The target is a cupin type-2 domain-containing protein from Flavobacteriaceae.

Target sequence: MYQINDTIKNQAFNKLQVSKLNDGPAETLLISLEKDATFPEHTAPRDAQIIVLEGEINFHINSEVYPIKTHQDFKFPKDIPHWVKAMENSKFLIIR

Starting antibody Fv, numbered sequentially along each chain: VH: QVQLQESGPGLVKPSETLSLTCTVSGYSITDGYYWNWIRQPFGKGLEWMGYIDFDGVAIFNPSLKNRVTISRDTSKNQFSLKLSSVTAADTAVYYCARSEFARFFDYWGQGTTVTVSS VL: DIQMTQSPSSLSASVGDRVTITCRASQDISDELNWYQQKPGKAPKLLIYYHDKRHSGVPSRFSGSGSGTDYTFTISSLQPEDIATYFCQQALYFLRTFGGGTKLEIK

This is the structural model for those sequences.
Amino acid sequence: MYQINDTIKNQAFNKLQVSKLNDGPAETLLISLEKDATFPEHTAPRDAQIIVLEGEINFHINSEVYPIKTHQDFKFPKDIPHWVKAMENSKFLIIR
Amino acid sequence: QVQLQESGPGLVKPSETLSLTCTVSGYSITDGYYWNWIRQPFGKGLEWMGYIDFDGVAIFNPSLKNRVTISRDTSKNQFSLKLSSVTAADTAVYYCARSEFARFFDYWGQGTTVTVSS
Amino acid sequence: DIQMTQSPSSLSASVGDRVTITCRASQDISDELNWYQQKPGKAPKLLIYYHDKRHSGVPSRFSGSGSGTDYTFTISSLQPEDIATYFCQQALYFLRTFGGGTKLEIK
């Protein structure tokens, strides 16, 4: 049975919140990141794409900072350490 | 409840490979979290050695470079440490520990002492 | 890598005293700072995470504060069972680094 999913709409801002929206051939994660909170440094197991649904984040990789705003996307390679800081309450997807 | 237990030889000769295993009960190592090795020389601070995550991806402390390997045996719910070319400086208590992402180590094994000596 | 400078390296205090331990990171760690207690012969035990959050079951006399590069750990009224070494740990960067520890004794 097909269903409309409200997870993106309803996921609260409480520092870092992570949900898996899709776990098929590609994985889709929903991140809700409260203003000034961080998604601590880690690596991705596959090449990945960020799509910002609301807010603004600073994406840190290789000592560089990339501000990514609402409705912008950003691609990054697997196995390279990166971290995120939210400049305002932000929701974004990681597709990998 | 989640429990971690280290096992392996307590004495290793210089230049040989240190090999330890952590047995996890109460949680499947493939279901989540990061599975870490941390060591502590006597009377000194803690040094993170690396982890293997729930997907089997391993990351190592750069200061230990080519000497560290972390692997897992999912059928036994175990993860293991190998440290090659050991010297007296590798004498320490070795802990396995669980972490959520990069945040904190919430469950620790009791530790196992490894002495590197002739 | 991020160096964590913890002070003092040792501390002696009386039961009931307020105890404060500090931890300084070599660069901003955005509140991703944890505190552990290690009793002699035992593994570390998590007390505080994300600079000021108490882990489940941790007594309220233990607290943390700070921001940026400077963090503090406080025991509001020292108890005999608090004899231990205390460690801070930064959790922003994947290369997890710990402070050198503070050995706390009861005088």
């Amino acid at each position: 049975m097909y269903q409309i999913n409200d997870t993106i709409k309803n996921q609260a801002f409480n520092k870092l919140q992570v949900s898996k929206l899709n776990d098929g051939p590609a994985e889709t994660l929903l991140i809700s990141l409260e203003k000034d909170a961080t998604f601590p440094e880690h690596t991705a197991p596959r090449d990945a794409q960020i799509i910002v649904l609301e807010g603004e984040i600073n994406f840190h990789i290789n000592s560089e900072v990339y501000p990514i705003k609402t409705h912008q996307d950003f691609k990054f390679p697997k196995d390279i350490p990166h971290w995120v800081k939210a400049m305002e309450n932000s929701k974004f997807l990681i597709i990998r | 409840q989640v429990q971690l237990q280290e096992s392996g030889p307590g004495l290793v000769k210089p230049s040989e490979t240190l090999s330890l295993t952590c047995t996890v009960s109460g949680y499947s190592i493939t279901d989540g979290y990061y599975w870490n090795w941390i060591r502590q020389p006597f009377g000194k601070g803690l040094e993170w050695m690396g982890y293997i995550d729930f997907d089997g991806v391993a990351i190592f402390n750069p200061s230990l470079k080519n000497r560290v390997t972390i692997s897992r045996d999912t059928s036994k719910n175990q993860f293991s440490l190998k440290l090659s070319s050991v010297t007296a400086a590798d004498t320490a208590v070795y802990y396995c520990a669980r972490s959520e992402f990069a945040r904190f180590f919430d469950y620790w094994g009791q530790g196992t002492t490894v002495t590197v000596s002739s | 890598d991020i160096q964590m400078t913890q002070s003092p390296s040792s501390l002696s205090a009386s039961v009931g005293d307020r105890v404060t331990i500090t931890c300084r990171a070599s660069q901003d760690i955005s509140d991703e700072l944890n505190w552990y207690q290690q009793k002699p012969g035992k593994a570390p035990k998590l007390l505080i995470y994300y600079h000021d959050k108490r882990h489940s079951g941790v007594p309220s006399r233990f607290s943390g504060s700070g921001s940026g590069t400077d963090y503090t750990f406080t025991i509001s009224s020292l108890q005999p069972e608090d004899i231990a070494t205390y460690f801070c740990q930064q959790a922003l960067y994947f290369l997890r680094t710990f402070g050198g520890g503070t050995k706390l004794e009861i005088k």

All structures here, and all verdicts on whether a change helps, hurts or preserves binding, are computed rather than measured.

## Variant 1

VL F94P changes CDR-L3 of the starting design, which the model cannot place confidently, so the phenylalanine has no known partner. The result is a predicted loss, and the start remains the running best. The variant has no reliable pose either, leaving no contacts to explain why.

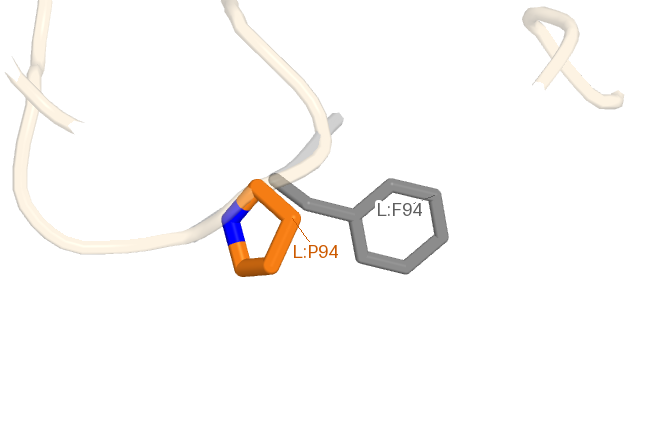
VL F94P, with no target residue near enough to draw; close-ups show old side chains gray, new ones orange and target residues blue. Only one of the repeated predictions is pictured each time, with dashes for its possible hydrogen bonds; a bond that most other predictions lack is treated as absent in the text.

## Variant 2

VH G32L replaces a CDR-H1 glycine whose contacts are likewise unknown. By the model, this variant is more likely to bind, and it becomes the running best. A confident pose appears, with the leucine against target V18, S19 and K20. It probably anchors the loop by supplying nonpolar surface that glycine lacks.

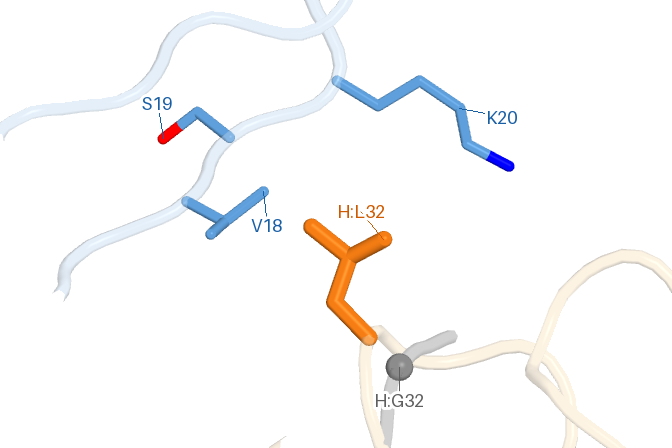
VH G32L beside target V18, S19 and K20.

## Variant 3

VH A102S and VL A91G change two alanines that graze target P40, while VL F94Y changes a ring that packs on target E41, which its backbone also hydrogen-bonds. Together they bring a predicted gain and are carried forward. The serine hydrogen-bonds to the E41 backbone, the tyrosine keeps the old contacts and adds target P81, and the glycine still grazes P40. Either new contact could contribute.

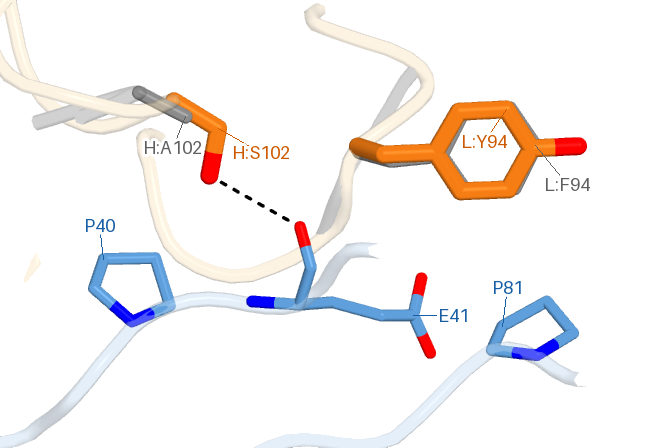
VL F94Y and VH A102S with target P40, E41 and P81.

## Variant 4

VH F101H replaces a ring lying on target L16, V18 and F39. VL L92M replaces a leucine that packs on target T38 and W83 and pairs backbones with E41. This variant is less likely to bind, by the model, and is dropped. The histidine loses F39, the methionine trades T38 for P40, and hydrogen bonds from VH S102 and VL S30 disappear. Histidine may be too polar for that greasy patch, though its effect is not isolated.

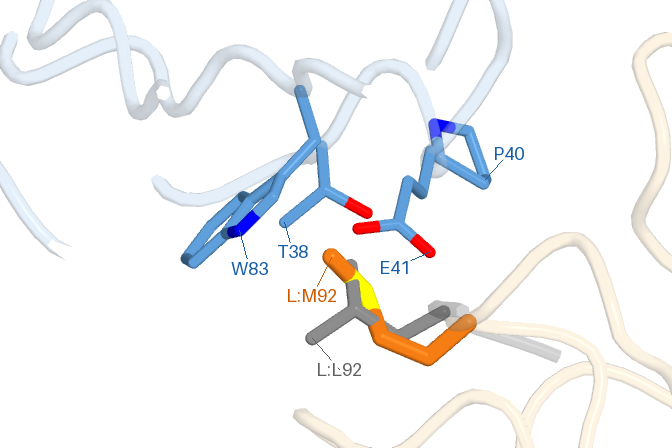
VL L92M among target T38, P40, E41 and W83.

## Variant 5

VH Y34Q changes a tyrosine that only brushes target H42. Predicted binding is about the same, and the running best stands. Glutamine brushes H42 too, suggesting the ring contributes little here. Nearby, VH T30 gains a backbone hydrogen bond to target K20, while VH D55 loses its salt bridge to K20 and VH L32 leaves target S19.

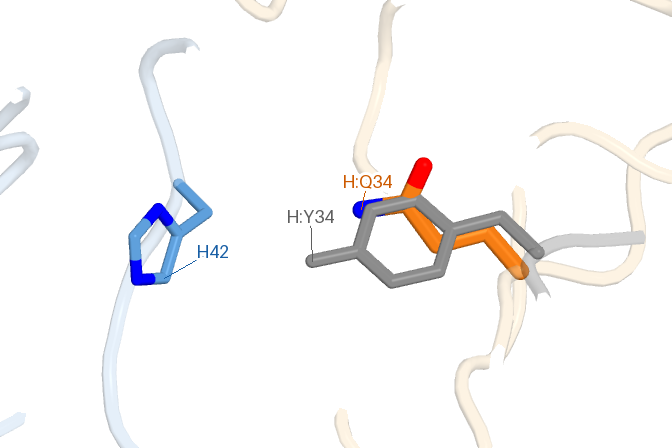
VH Y34Q next to target H42.

## Variant 6

VH E100I and F101L come with VL L92N and Y93N. The glutamate grazes target L16, the phenylalanine covers L16, V18 and F39, the leucine contacts T38, W83 and E41, and the tyrosine packs on E41. A large predicted loss rules this variant out. No confident pose remains, perhaps because both CDR3 loops give up hydrophobic packing at once.

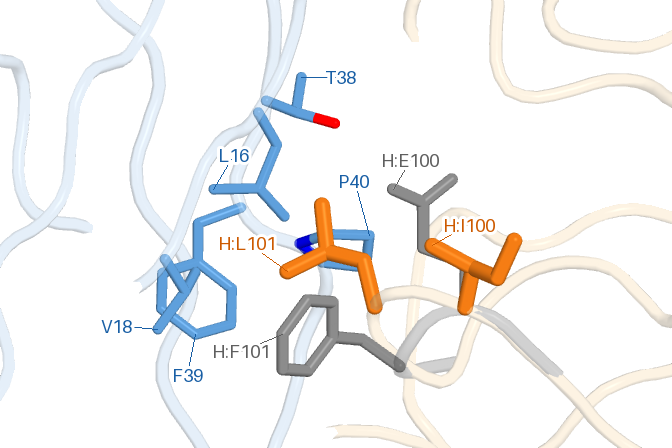
VH F101L and E100I overlaid near target L16, V18, T38, F39 and P40.

## Variant 7

VH D55R reverses a charge that pairs with target K20 and R96 but sits near E27. Alongside it, VL Y50W replaces a ring that packs on target K15 and hydrogen-bonds to the D36 backbone, while VL L92H and Y93R alter the residues against target T38, W83 and E41. The model finds this variant far less likely to bind, and it is discarded. The pose becomes uncertain. Arginine facing two positive side chains is one plausible cause among several.

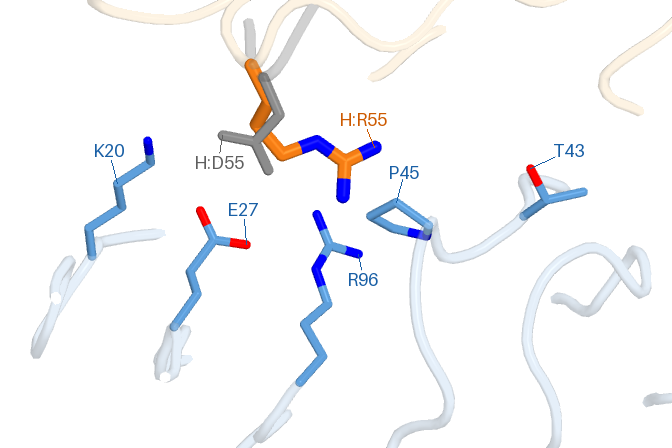
VH D55R overlaid near target K20, E27, T43, P45 and R96.

## Variant 8

VH F54V and S102V change residues touching target K20 and the E41 backbone, respectively. VL Y50R changes the ring at target K15 and D36, and VL Y94F the one at E41 and P81. The predicted loss is large, so none is kept. Without a trustworthy pose, the reason is a guess: valine cannot make serine's side-chain hydrogen bond, and arginine could repel K15.

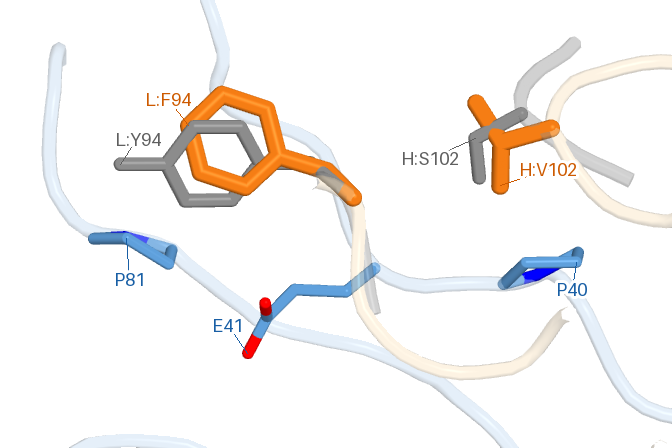
VL Y94F and VH S102V with target P40, E41 and P81.

## Variant 9

VH I59T changes an isoleucine resting on target T43. The other changes, VH S102I, VL Y93M and VL Y94R, all involve residues touching target E41, with VL Y94 also reaching P81. This set is dropped after a predicted loss. The threonine scarcely reaches T43, and the new isoleucine packs on P40 and E41 without serine's hydrogen bond. The methionine adds W83, and the arginine keeps the tyrosine's contacts without forming a salt bridge. Plenty of packing survives, so the cause is unclear.

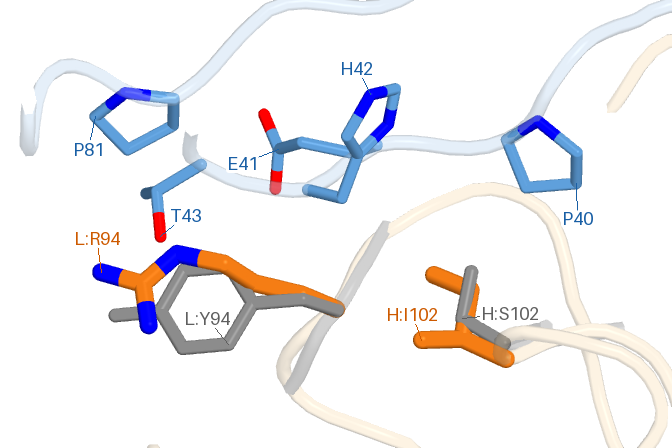
VL Y94R and VH S102I around target P40, E41, H42, T43 and P81.

## Variant 10

VH R103Q replaces an arginine packed on target P40, and VH F104Y a ring with no persistent target contact. The pair gives a predicted gain and forms the new running best. Glutamine only skims P40, and tyrosine stays clear of the target. Elsewhere, VL R96 bonds to the target E41 backbone as VH S102 lets go, VH I59 gains target H42, and VH L32 leaves K20. VL K53 also no longer sits near the like charge of target K15. The benefit may be indirect, through a resettled interface.

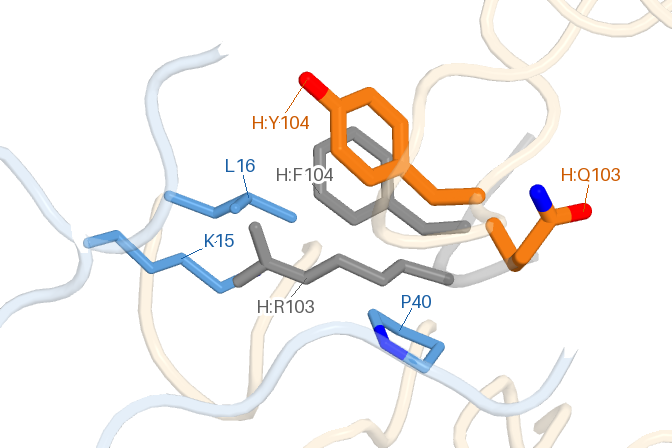
VH R103Q and F104Y with target K15, L16 and P40.

## Variant 11

VH D55W removes the aspartate paired with target K20 and R96. VH F101L replaces the ring on target L16, V18 and F39, and VH S102I a serine now just skimming K15, L16 and P40. By the model, the variant is much less likely to bind, and it is set aside. Tryptophan hydrogen-bonds to target E27 and packs on L29, P45 and R96, isoleucine packs on P40 and E41, and leucine misses F39. The added packing apparently cannot offset losses that include both salt bridges.

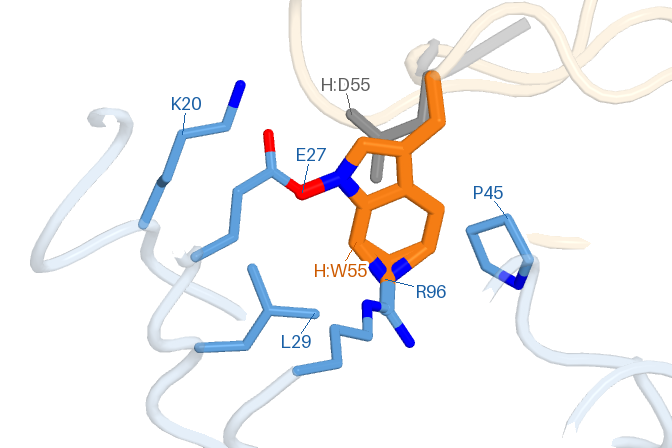
VH D55W among target K20, E27, L29, P45 and R96.

## Variant 12

VH S102I, at the serine skimming target P40, now accompanies VL S30H and L92V. VL S30 hydrogen-bonds to target K85, and VL L92 contacts T38, W83 and E41. This brings a large predicted loss and is not kept. Valine preserves the leucine's contacts, histidine keeps K85 and adds W83, and isoleucine packs on P40. VH F101, however, loses target F39, hinting that a bulkier neighbor disturbs CDR-H3.

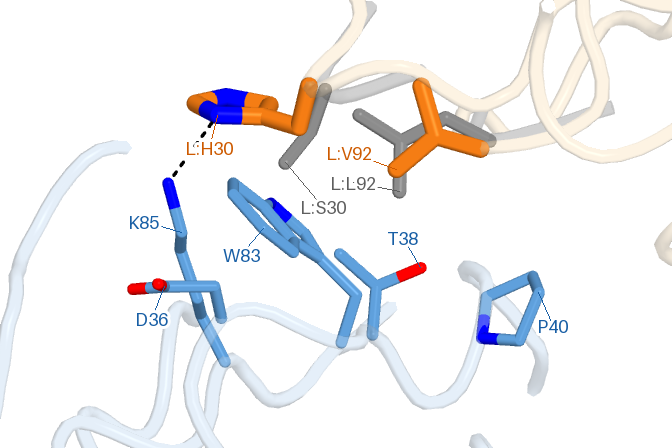
VL L92V and S30H with target D36, T38, P40, W83 and K85.

## Variant 13

VH Y34F changes a ring grazing target F39 and H42. VL S30Y and R96I remove side chains bonded to target K85 and the E41 backbone, respectively, and VL K53T changes a lysine with no stable contact. The variant is more likely to bind, by the model, and takes over as running best. The tyrosine packs on target W83, the threonine hydrogen-bonds to K15, and the isoleucine makes no lasting contact. VH F34, F101 and Q103 all pack on target H42, although VH I59 leaves it and VH F101 leaves L16. Better coverage of H42 and W83 may outweigh the lost bonds.

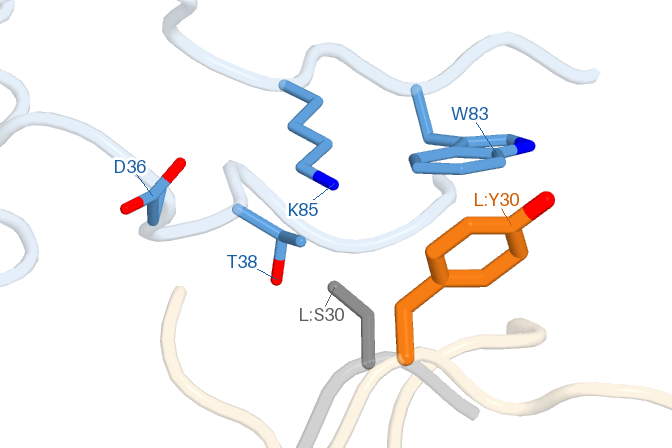
VL S30Y near target D36, T38, W83 and K85.

## Variant 14

VL R54L changes a CDR-L2 arginine that has no sustained contact with the target. The prediction is essentially unchanged, and the arginine stays. Leucine makes no such contact either, so this position probably lies outside the interface.

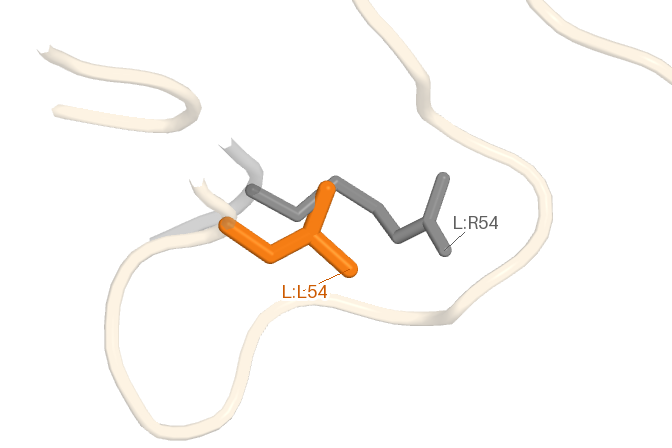
VL R54L, with no target residue close enough to show.

## Variant 15

VH L32W enlarges the leucine on target V18 and S19, and VL Y49D replaces a framework tyrosine brushing K15. The running best holds, as the predicted loss is large. Tryptophan reaches V18, K20 and L29, and aspartate forms a salt bridge with K15. But VH F34 loses target H42, and VH F54 and D55 both lose K20. The indole may crowd out its neighbors, though the aspartate could share the blame.

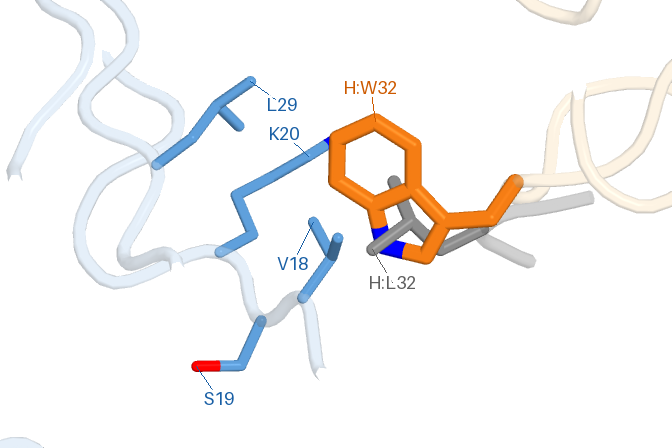
VH L32W against target V18, S19, K20 and L29.

## Variant 16

VH F101P replaces the ring that now spans target V18, F39 and H42. The model finds it less likely to bind, so phenylalanine is retained. Proline touches only V18, and among other shifts VH F34 loses H42 and VH D55 its K20 salt bridge. Like histidine and leucine earlier, proline misses F39, suggesting that the position needs phenylalanine's reach and nonpolar face.

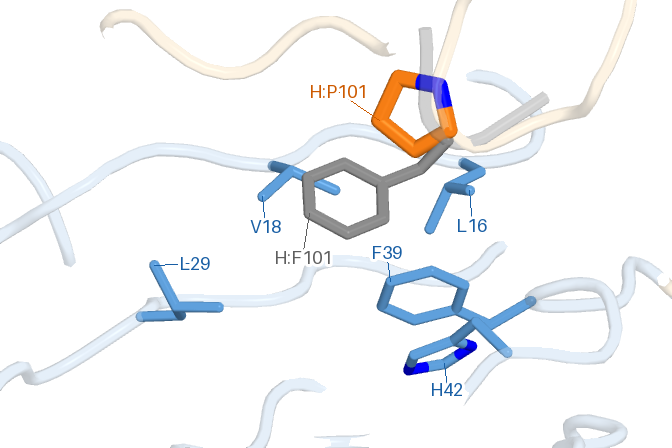
VH F101P with target L16, V18, L29, F39 and H42.

## Variant 17

VH S102D and VL G91V change two small residues at the edge of target P40, and VL Y30R replaces the ring on W83. They produce a large predicted loss and are abandoned. No pose is convincing. Crowding near P40 or a positive charge near target K85 could be responsible.

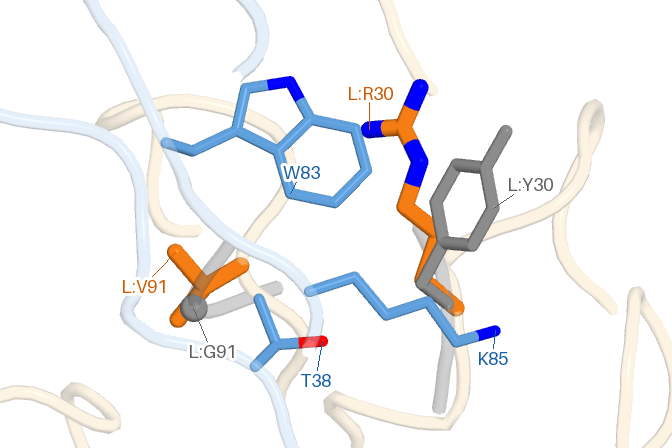
VL Y30R and G91V with target T38, W83 and K85.

## Variant 18

VH A58I changes an alanine with no regular target contact, and VL E32R a glutamate hydrogen-bonded to target T38. Predicted binding holds level, and neither change is adopted. Isoleucine remains off the target, while arginine bonds to both the side chain and backbone of T38 and packs on P40. VL Y30 gains target T38 and K85, but VH D55 loses its K20 salt bridge, so the effects may cancel.

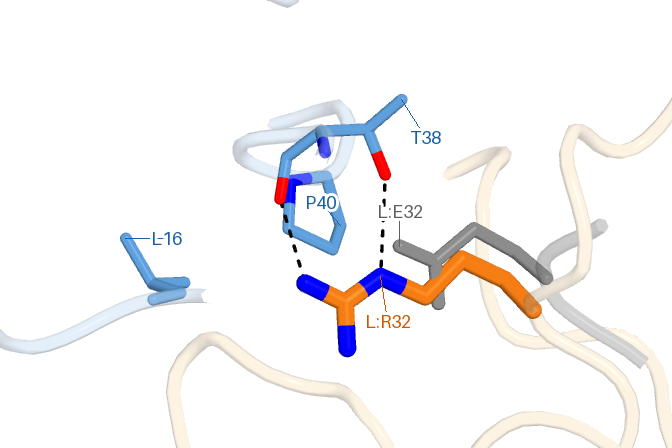
VL E32R beside target L16, T38 and P40.

## What the target wants

Variant 13 is the best overall, with a confident pose and a large predicted gain over the start. It carries VH G32L, Y34F, A102S, R103Q and F104Y, plus VL S30Y, K53T, A91G, F94Y and R96I.

Final sequence: VH: QVQLQESGPGLVKPSETLSLTCTVSGYSITDLYFWNWIRQPFGKGLEWMGYIDFDGVAIFNPSLKNRVTISRDTSKNQFSLKLSSVTAADTAVYYCARSEFSQYFDYWGQGTTVTVSS VL: DIQMTQSPSSLSASVGDRVTITCRASQDIYDELNWYQQKPGKAPKLLIYYHDTRHSGVPSRFSGSGSGTDYTFTISSLQPEDIATYFCQQGLYYLITFGGGTKLEIK

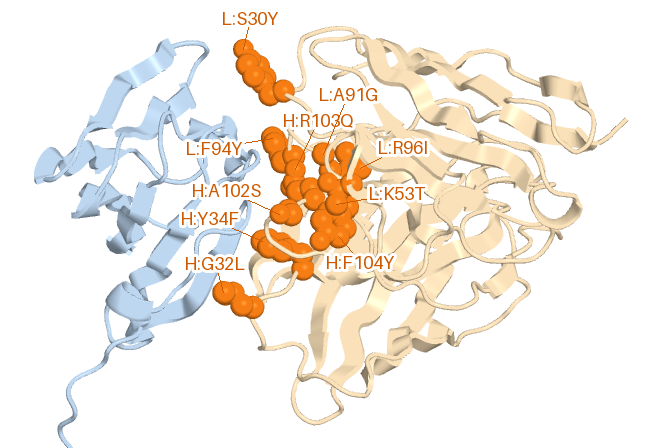
The final complex, target pale blue and binder pale orange, with side chains that differ from the start as orange spheres.

The predictions favor leucine at VH 32, against target V18 and S19, and phenylalanine at VH 101, across V18, F39 and H42. These two positions have the clearest support from single changes; most other preferences are inferred from combinations.

Around them, VH F34 and Q103 cover target H42, VH F54 packs on K20, and VH V57 on P45. An acid at VH 55 suits target K20 and R96 despite nearby D23 and E27, though the K20 bridge can go without a net predicted loss.

In the light chain, the predictions favor VL Y30 and L92 on target W83, and VL Y93 and Y94 on E41, which also hydrogen-bonds to the backbone of VL 92 and 94. VL Y50 and T53 engage target K15, and T38 accepts a hydrogen-bonding partner of either charge at VL 32.

The model's results argue against bulk or an acid at VH 102, tryptophan at VH 32, smaller or more polar residues at VH 101, and replacing VH D55, VL Y50 or VL L92. Extra contacts at one position are no reason to expect a gain when its neighbors lose theirs.